# Editing a nanobody against a Sphingomonas toxin

The target is a RelE/ParE family toxin from a type II toxin-antitoxin system in Sphingomonas. The site spans a strand near its N-terminus, neighbouring helices and a few strand residues near its C-terminus.

Target sequence: MAIVSWSIAASVELQAIIDFIDLSDSPAADRLGRRLAAAARSLDTFPNRGCEIAPGIRQLSVVYPYLIRYRVAGDRFEILSVRHGARDEDG

Starting nanobody: QVQLQESGGGLVQAGGSLRLSCAASGSIISDNITGWYRQAPGKQRELLASILRFGVKVYADSVKDRFTISRDNAKNTVYLQINSLKPEDTAVYYCNSRNPRRSVPSSEYWGQGTQVTVSS

Predicted complex (target, then binder):
């Protein structure tokens, strides 16, 4: 019943992360892409896995060191961003 | 050498639903980006939904609450479930498949389209 989708911006961020790793280690890039996508898909069964970081915005950190932020609206979950955690600390 | 065949279109009353299918022959669906588009008379073709690498799904804002894209790798087929149909959804619906690692036109495939007509 739950719908998990990605914003275009989040899908571009995922592709950029994967492309960077793919330059030196294609198997690792593939494994990471599958793990990040699977973590997002898990929200259809476990919608509250992430921690609330703002009203209606939650963050998954189960694929270290990446952070997945998503919006919750009823049974709909939209992935808003995927970022490396260390880069957020620098900001 | 890869061919895409859409099916499942037809005439339906407003508020109805259809499931469109895009069957591929000789293609590698799991590695390609596969999406659904539509084109109404006098309008430009518009993206509706796509399954990207790793099974990531994206939707156009105009349809994200009514349309659902899915893939069955065993049947080498991608589906578009289109619910709560409106007369404005009347169009030819096309599927597209492209290799995300190649940017040339020969790595992109289009089906011939299936007509969806929604009566009020």
């Amino acid at each position: 019943m739950a719908i998990v989708s990605w914003s275009i911006a989040a899908s571009v961020e995922l592709q950029a992360i994967i492309d960077f790793i793919d330059l030196s280690d294609s198997p690792a890039a593939d494994r990471l892409g599958r793990r990040l996508a699977a973590a997002a898909r898990s929200l259809d069964t476990f919608p509250n896995r992430g921690c609330e970081i703002a009203p209606g915005i939650r963050q998954l950190s189960v694929v270290y060191p990446y952070l997945i932020r998503y919006r919750v609206a009823g049974d709909r979950f939209e992935i808003l961003s995927v970022r490396h955690g260390a880069r957020d600390e620098d900001g | 050498q890869v061919q895409l065949q859409e099916s499942g279109g037809g005439l339906v009353q407003a508020g109805g639903s259809l499931r469109l299918s895009c069957a591929a022959s000789g293609s590698i669906i799991s590695d390609n980006i596969t999406g659904w588009y539509r084109q109404a008379p006098g309008k430009q073709r518009e993206l509706l939904a796509s399954i990207l690498r790793f099974g990531v799904k994206v939707y156009a804002d105009s349809v994200k609450d009514r349309f659902t894209i899915s893939r069955d790798n065993a049947k080498n087929t991608v589906y578009l479930q289109i619910n709560s149909l409106k007369p404005e959804d009347t169009a030819v619906y096309y599927c597209n498949s492209r290799n995300p690692r190649r940017s040339v036109p020969s790595s992109e495939y289009w089906g011939q389209g299936t007509q969806v007509t929604v009566s009020s």

Numbering runs sequentially along each chain, without an antibody numbering scheme. All structures and binding changes here are computational predictions, not laboratory observations.

The starting nanobody relies mostly on CDR2, its second binding loop. Its Phe54 rests against the toxin's Ile18, Asp30, Gly33 and Arg34, while its residues 56 to 59 lie along the toxin's Ser5 and Trp6. Each candidate is made from the current lead, the best design so far.

1. R102V, in the CDR3 loop, leaves predicted binding essentially unchanged. Neither the long, charged arginine nor the small, nonpolar valine makes lasting contact with the toxin, which may be why the swap matters little. The starting design remains the current lead.

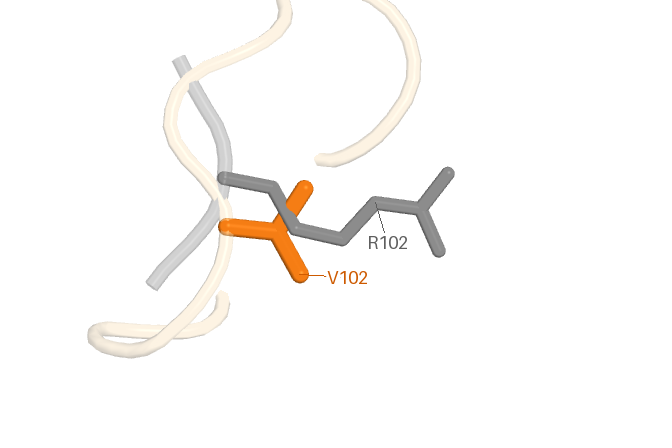
R102V, with the old side chain gray and the new one orange; target residues, otherwise blue, are too distant to appear. Dashes in these pictures mark polar contacts in a single prediction; some don't hold up in repeat predictions, and the text doesn't count them.

2. F54W/V56I/K57I/R102V is predicted to strengthen binding. The nanobody's Trp54 keeps most of phenylalanine's packing, reaches target Leu14 and hydrogen bonds to target Asp30, plausibly through the ring NH that phenylalanine lacks. Its Ile56, a carbon larger than valine, touches target Ala37 as well as Trp6. Position 57 keeps its backbone bond to Trp6, and 102 stays unengaged. The new contacts point to 54 and 56, though neither edit is isolated. All four edits carry forward.

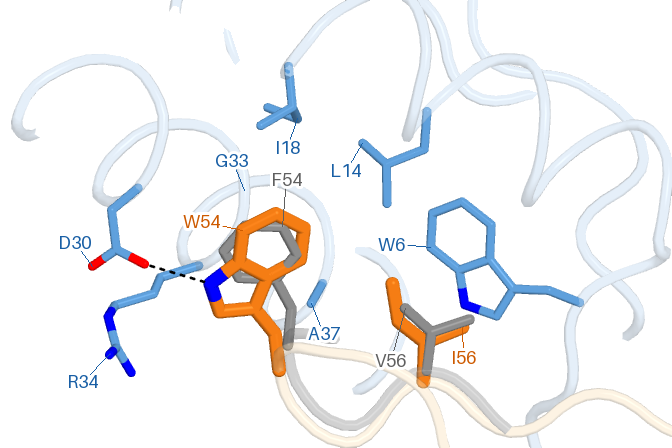
F54W and V56I beside target Trp6, Leu14, Ile18, Asp30 and Ala37.

3. With R53K/I56K/I57L/Y59G, predicted binding is sharply reduced. No reliable placement on the toxin emerges, so there are no new contacts to read. Lysine puts a charge where the nanobody's Ile56 met nonpolar target Trp6 and Ala37, and glycine removes the ring that lay against target Ser5. Either could hurt, but the edits cannot be separated, and none is kept.

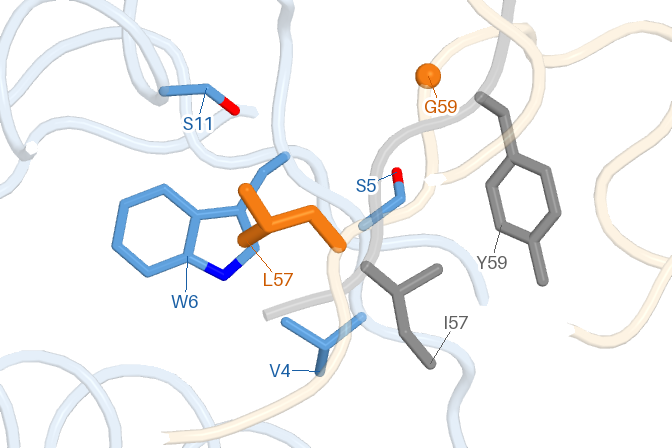
I57L and Y59G with target Val4, Ser5, Trp6 and Ser11.

4. L52I, in CDR2, has a positive predicted effect. Both isomers only graze target Ser11, and the changes appear elsewhere. Nanobody Leu47 now meets target Ile8, nanobody Val58 meets target Ser11, and nanobody Tyr59 pairs its backbone with target Trp6, although Trp54 loses target Leu14. Branching closer to the backbone may help seat CDR2 along the toxin's strand. This becomes the current lead.

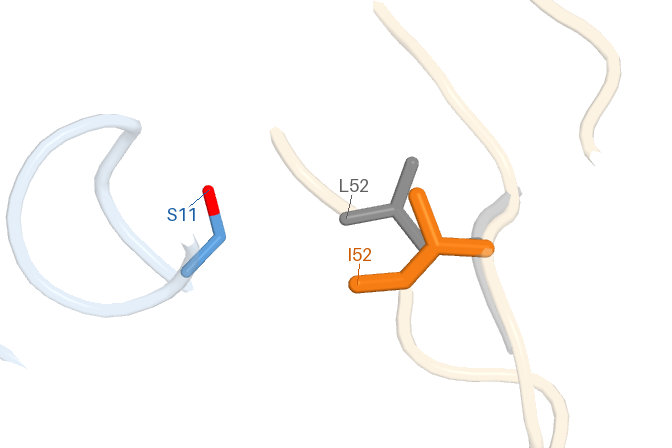
L52I next to target Ser11.

5. W54V is predicted to weaken binding greatly. Valine still touches target Ile18 and Gly33, but loses the packing against Arg34 and the hydrogen bonds to Asp30 and Arg41. The nanobody shifts, gaining contacts with target Leu14, Gln15 and Asp22 while its backbone pairing with Trp6 breaks. The large ring seems to hold the whole loop in position, and tryptophan stays.

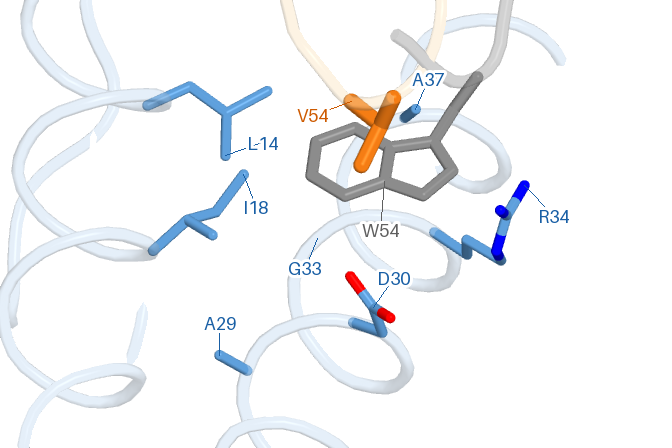
W54V among target Leu14, Ile18, Asp30, Gly33 and Arg34.

6. For V58W, the predicted effect is strongly negative. Valine nestles among target Trp6, Ile8 and Ser11, whereas the tryptophan version has no dependable bound arrangement. A double ring is probably too large for this space, and the edit is dropped.

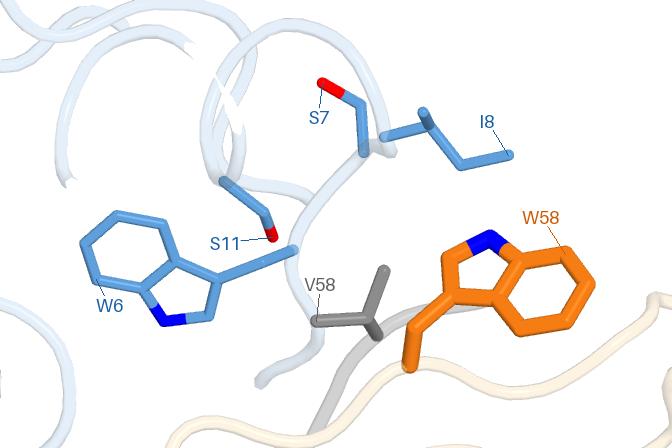
V58W with target Trp6, Ser7, Ile8 and Ser11.

7. R53H reduces predicted binding. In the current lead, Arg53 of CDR2 forms a salt bridge with target Asp30. Histidine, shorter and mostly uncharged at neutral pH, hardly reaches that aspartate. Losing the charge pair is the likely cost, so arginine stays.

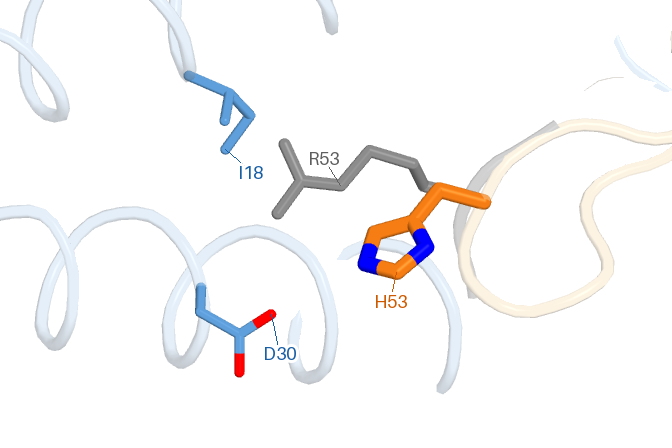
R53H near target Ile18 and Asp30.

8. Predicted binding falls steeply with I52Y/I56G/V58E/Y59F. The complex is too uncertain to inspect, leaving only the old contacts as clues. Glycine removes the side chain that met target Trp6 and Ala37, and glutamate brings a charge beside nonpolar target Trp6 and Ile8. The bulkier residue at 52 could also contribute. The whole set is discarded.

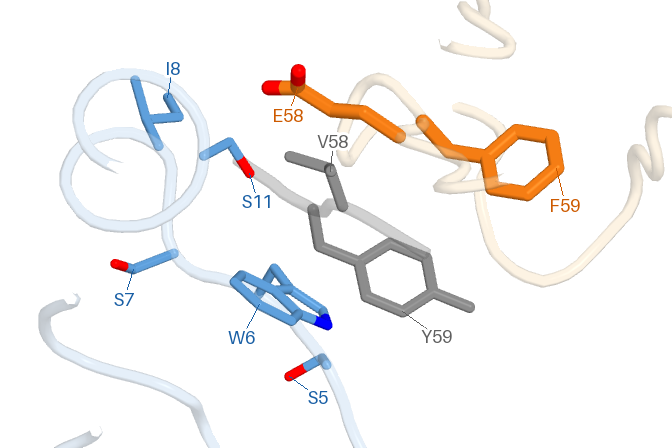
V58E and Y59F alongside target Ser5, Trp6, Ile8 and Ser11.

9. W54Q has a large negative predicted effect. Tryptophan's contacts with target Ile18, Asp30, Gly33 and Arg34 give way to no trustworthy placement at all. Glutamine can donate a hydrogen bond but has no broad ring, which suggests that polar chemistry alone is insufficient here. The current lead stands.

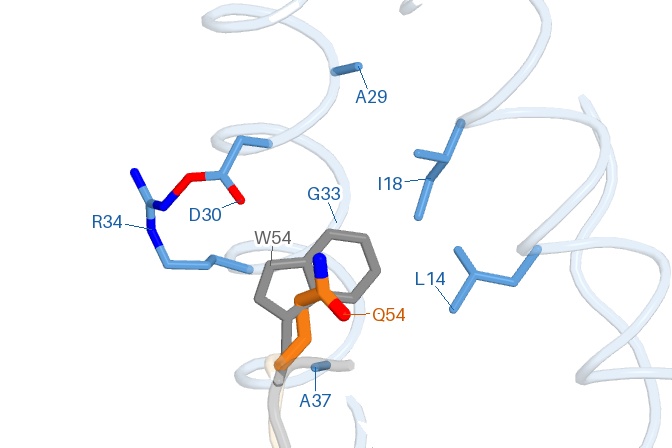
W54Q amid target Ile18, Asp30, Gly33, Arg34 and Ala37.

10. With R53P, predicted binding is greatly reduced. The salt bridge to target Asp30 disappears, and proline makes no lasting contact in its place. Proline also restricts the backbone, which may explain why it costs more than histidine does. Arginine is retained.

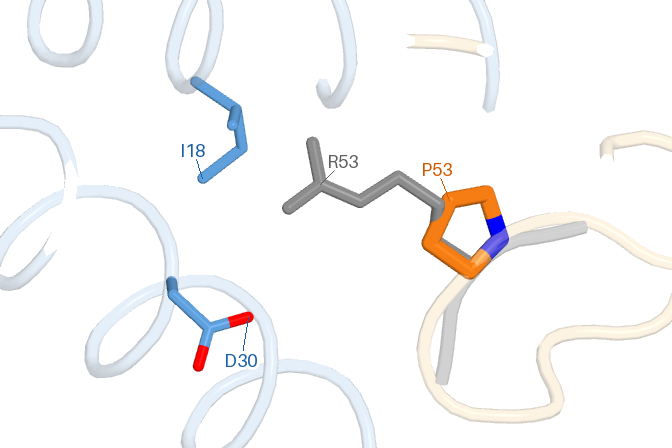
R53P with target Ile18 and Asp30.

11. I57L makes no appreciable difference to predicted binding. Both residues hydrogen bond to target Trp6 backbone to backbone, as the original lysine does. That interaction uses no side-chain atoms, which probably explains the tolerance. The current lead keeps Ile57.

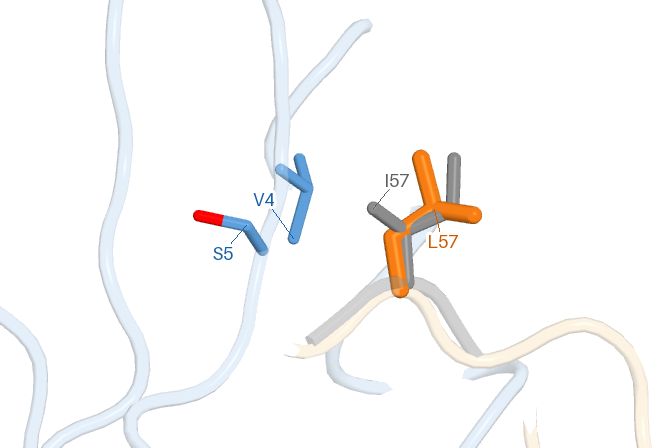
I57L beside target Val4 and Ser5.

12. I52L/W54F/I56V/I57L is predicted to weaken binding. With three positions back at their starting residues, 54 loses its hydrogen bond to target Asp30 and 56 no longer reaches target Ala37. The contacts with target Trp6, Ile8 and Ser11 that arrived with L52I also vanish. Since I57L alone is neutral, the reversions are the likelier cause. None of the edits is kept.

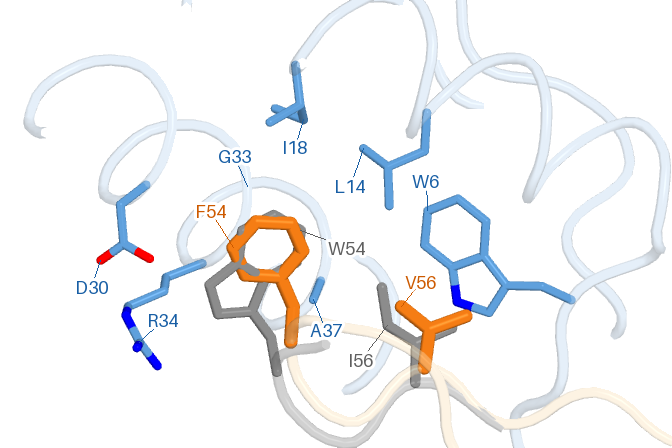
W54F and I56V with target Trp6, Ile18, Asp30 and Ala37.

13. V58G sharply reduces predicted binding. Lacking a side chain, glycine only brushes target Trp6 and Ile8 and loses Ser11, while the nanobody's framework residue Lys64 stops packing against target Glu78. An unfilled space and a more flexible backbone could both contribute. Valine remains.

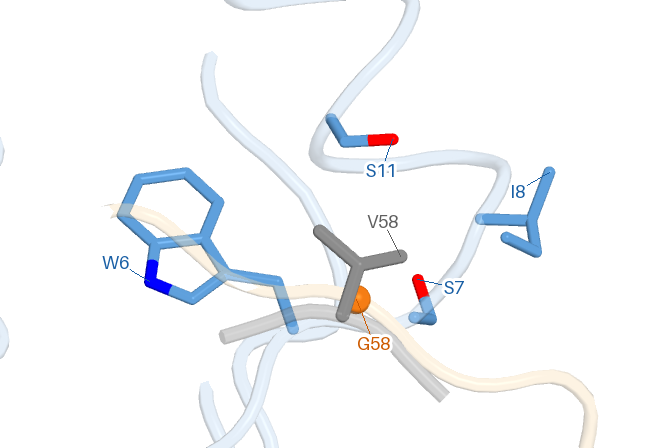
V58G near target Trp6, Ser7, Ile8 and Ser11.

14. The predicted effect of V58A is negative. Alanine's methyl group still lies against target Trp6 but gives up valine's packing with Ile8 and Ser11. The penalty is smaller than with glycine, consistent with a partly filled space. The edit is not carried forward.

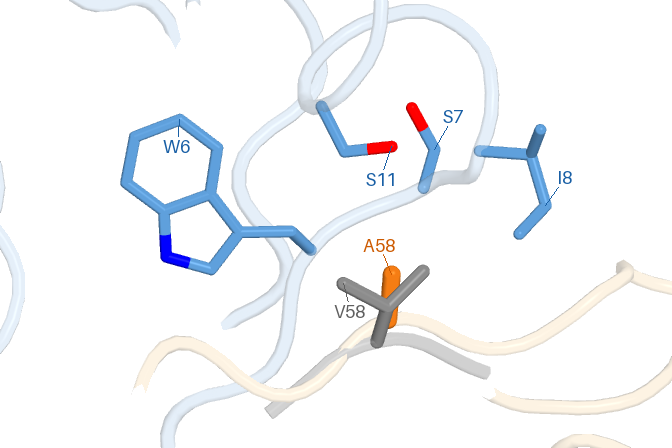
V58A beside target Trp6, Ser7, Ile8 and Ser11.

15. With N99T, in CDR3, predicted binding is improved. Neither asparagine nor threonine holds a contact with the toxin, but residues further along the loop gain some. Nanobody Arg101 now rests against target Asp22, and nanobody Val102 touches target Asp19 and hydrogen bonds through its backbone to Asp22. The branched threonine may favor a loop shape that fits this acidic helix. This candidate becomes the current lead.

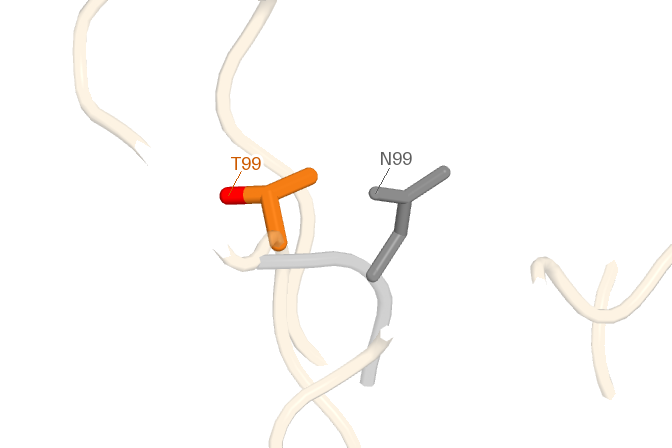
N99T, with no target residue near enough to draw.

16. I52V/Y59F/R101N/S103T is predicted to weaken binding substantially. On the nanobody, Phe59 preserves tyrosine's contacts, while Val52 loses a light touch on target Ser11 and Leu14. CDR3 changes more: position 101 leaves target Asp22, position 103 loses serine's hydrogen bonds to target Asp22 and Ser26, and Val102 loses its bond to Asp22 and its packing with target Leu23. That release probably matters most, though no single edit can be blamed. All are dropped.

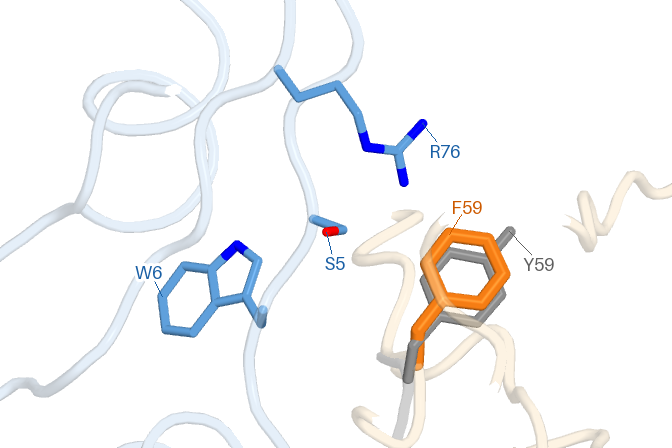
Y59F with target Ser5, Trp6 and Arg76.

17. For I33Y/V58N/Y59L/S103K, predicted binding is much reduced. The nanobody's Asn58 still touches target Ile8 and hydrogen bonds to Ser11 and the backbone of Trp6 and Ser7. However, position 59 loses its hold on target Ser5 and Trp6, positions 101 and 103 leave target Asp22, and position 33 in CDR1 no longer skims target Gln15. The new bonds apparently cannot offset these losses, although asparagine's own effect is unknown. The current lead holds.

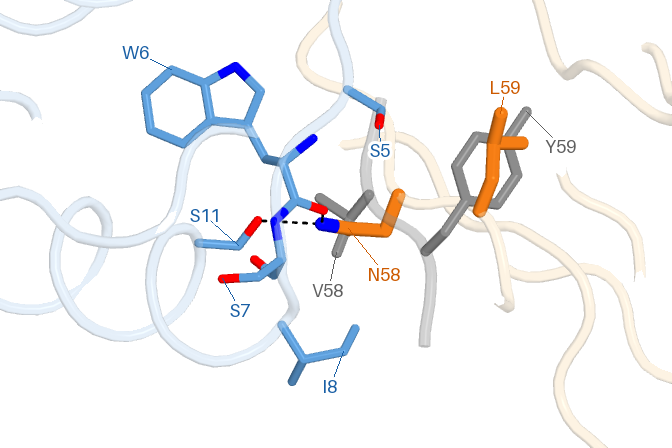
V58N and Y59L alongside target Ser5, Trp6, Ser7, Ile8 and Ser11.

18. V58Y has a strongly negative predicted effect. Valine's fit against target Trp6, Ile8 and Ser11 is replaced by no convincing bound arrangement. As with tryptophan, the aromatic ring probably crowds the site, and valine stays.

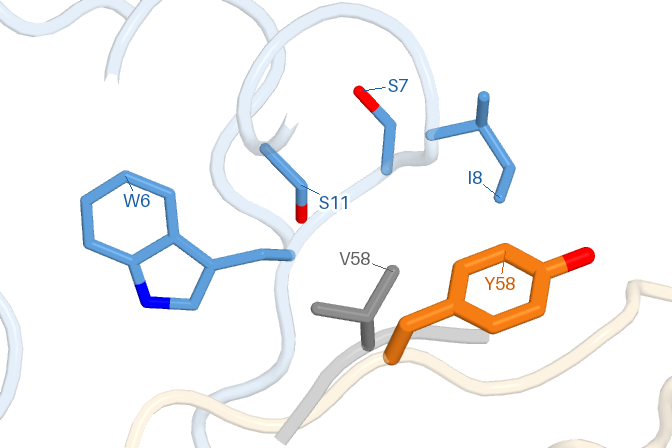
V58Y among target Trp6, Ser7, Ile8 and Ser11.

The best design overall is candidate 15, which carries L52I/F54W/V56I/K57I/N99T/R102V. Its predicted binding is greatly improved over the start, and its interface is modelled with confidence.

Final nanobody: QVQLQESGGGLVQAGGSLRLSCAASGSIISDNITGWYRQAPGKQRELLASIIRWGIIVYADSVKDRFTISRDNAKNTVYLQINSLKPEDTAVYYCNSRTPRVSVPSSEYWGQGTQVTVSS

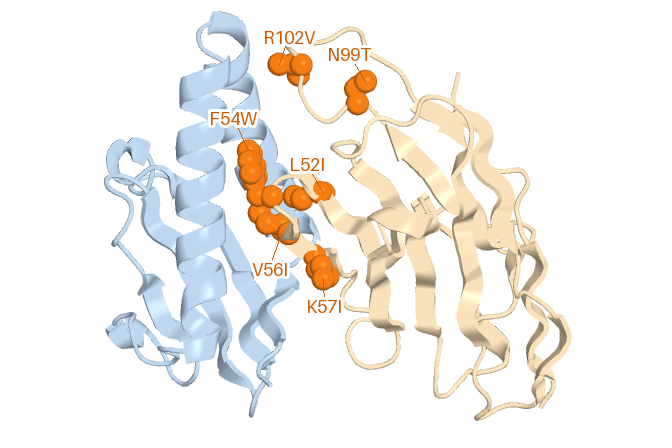
The final complex, with the target pale blue, the nanobody pale orange and side chains that differ from the start as orange spheres.

For this toxin, the predictions favor a binder anchored by CDR2. Tryptophan at 54 offers a broad ring to target Ile18, Gly33 and Arg34 and a hydrogen bond to Asp30, which also pairs with the binder's Arg53. Valine at 58 appears to be a good size for the space among target Trp6, Ile8 and Ser11. Isoleucine is preferred to leucine at 52, and isoleucine at 56 adds nonpolar contact, though it is never tested alone. Binder positions 57 and 59 pair their backbones with target Trp6, and 57 accepts either isoleucine or leucine.

The predictions also favor a second foothold, with CDR3 lying along the target helix from Asp19 to Ser26. The binder's Thr99 seems to support it indirectly, while its Arg101, Val102 and Ser103 supply packing and hydrogen bonds around target Asp22. They argue against trading the ring at 54 for a smaller nonaromatic side chain, shrinking 58 or making it aromatic, breaking the salt bridge at 53, and combining edits that pull CDR3 off the helix.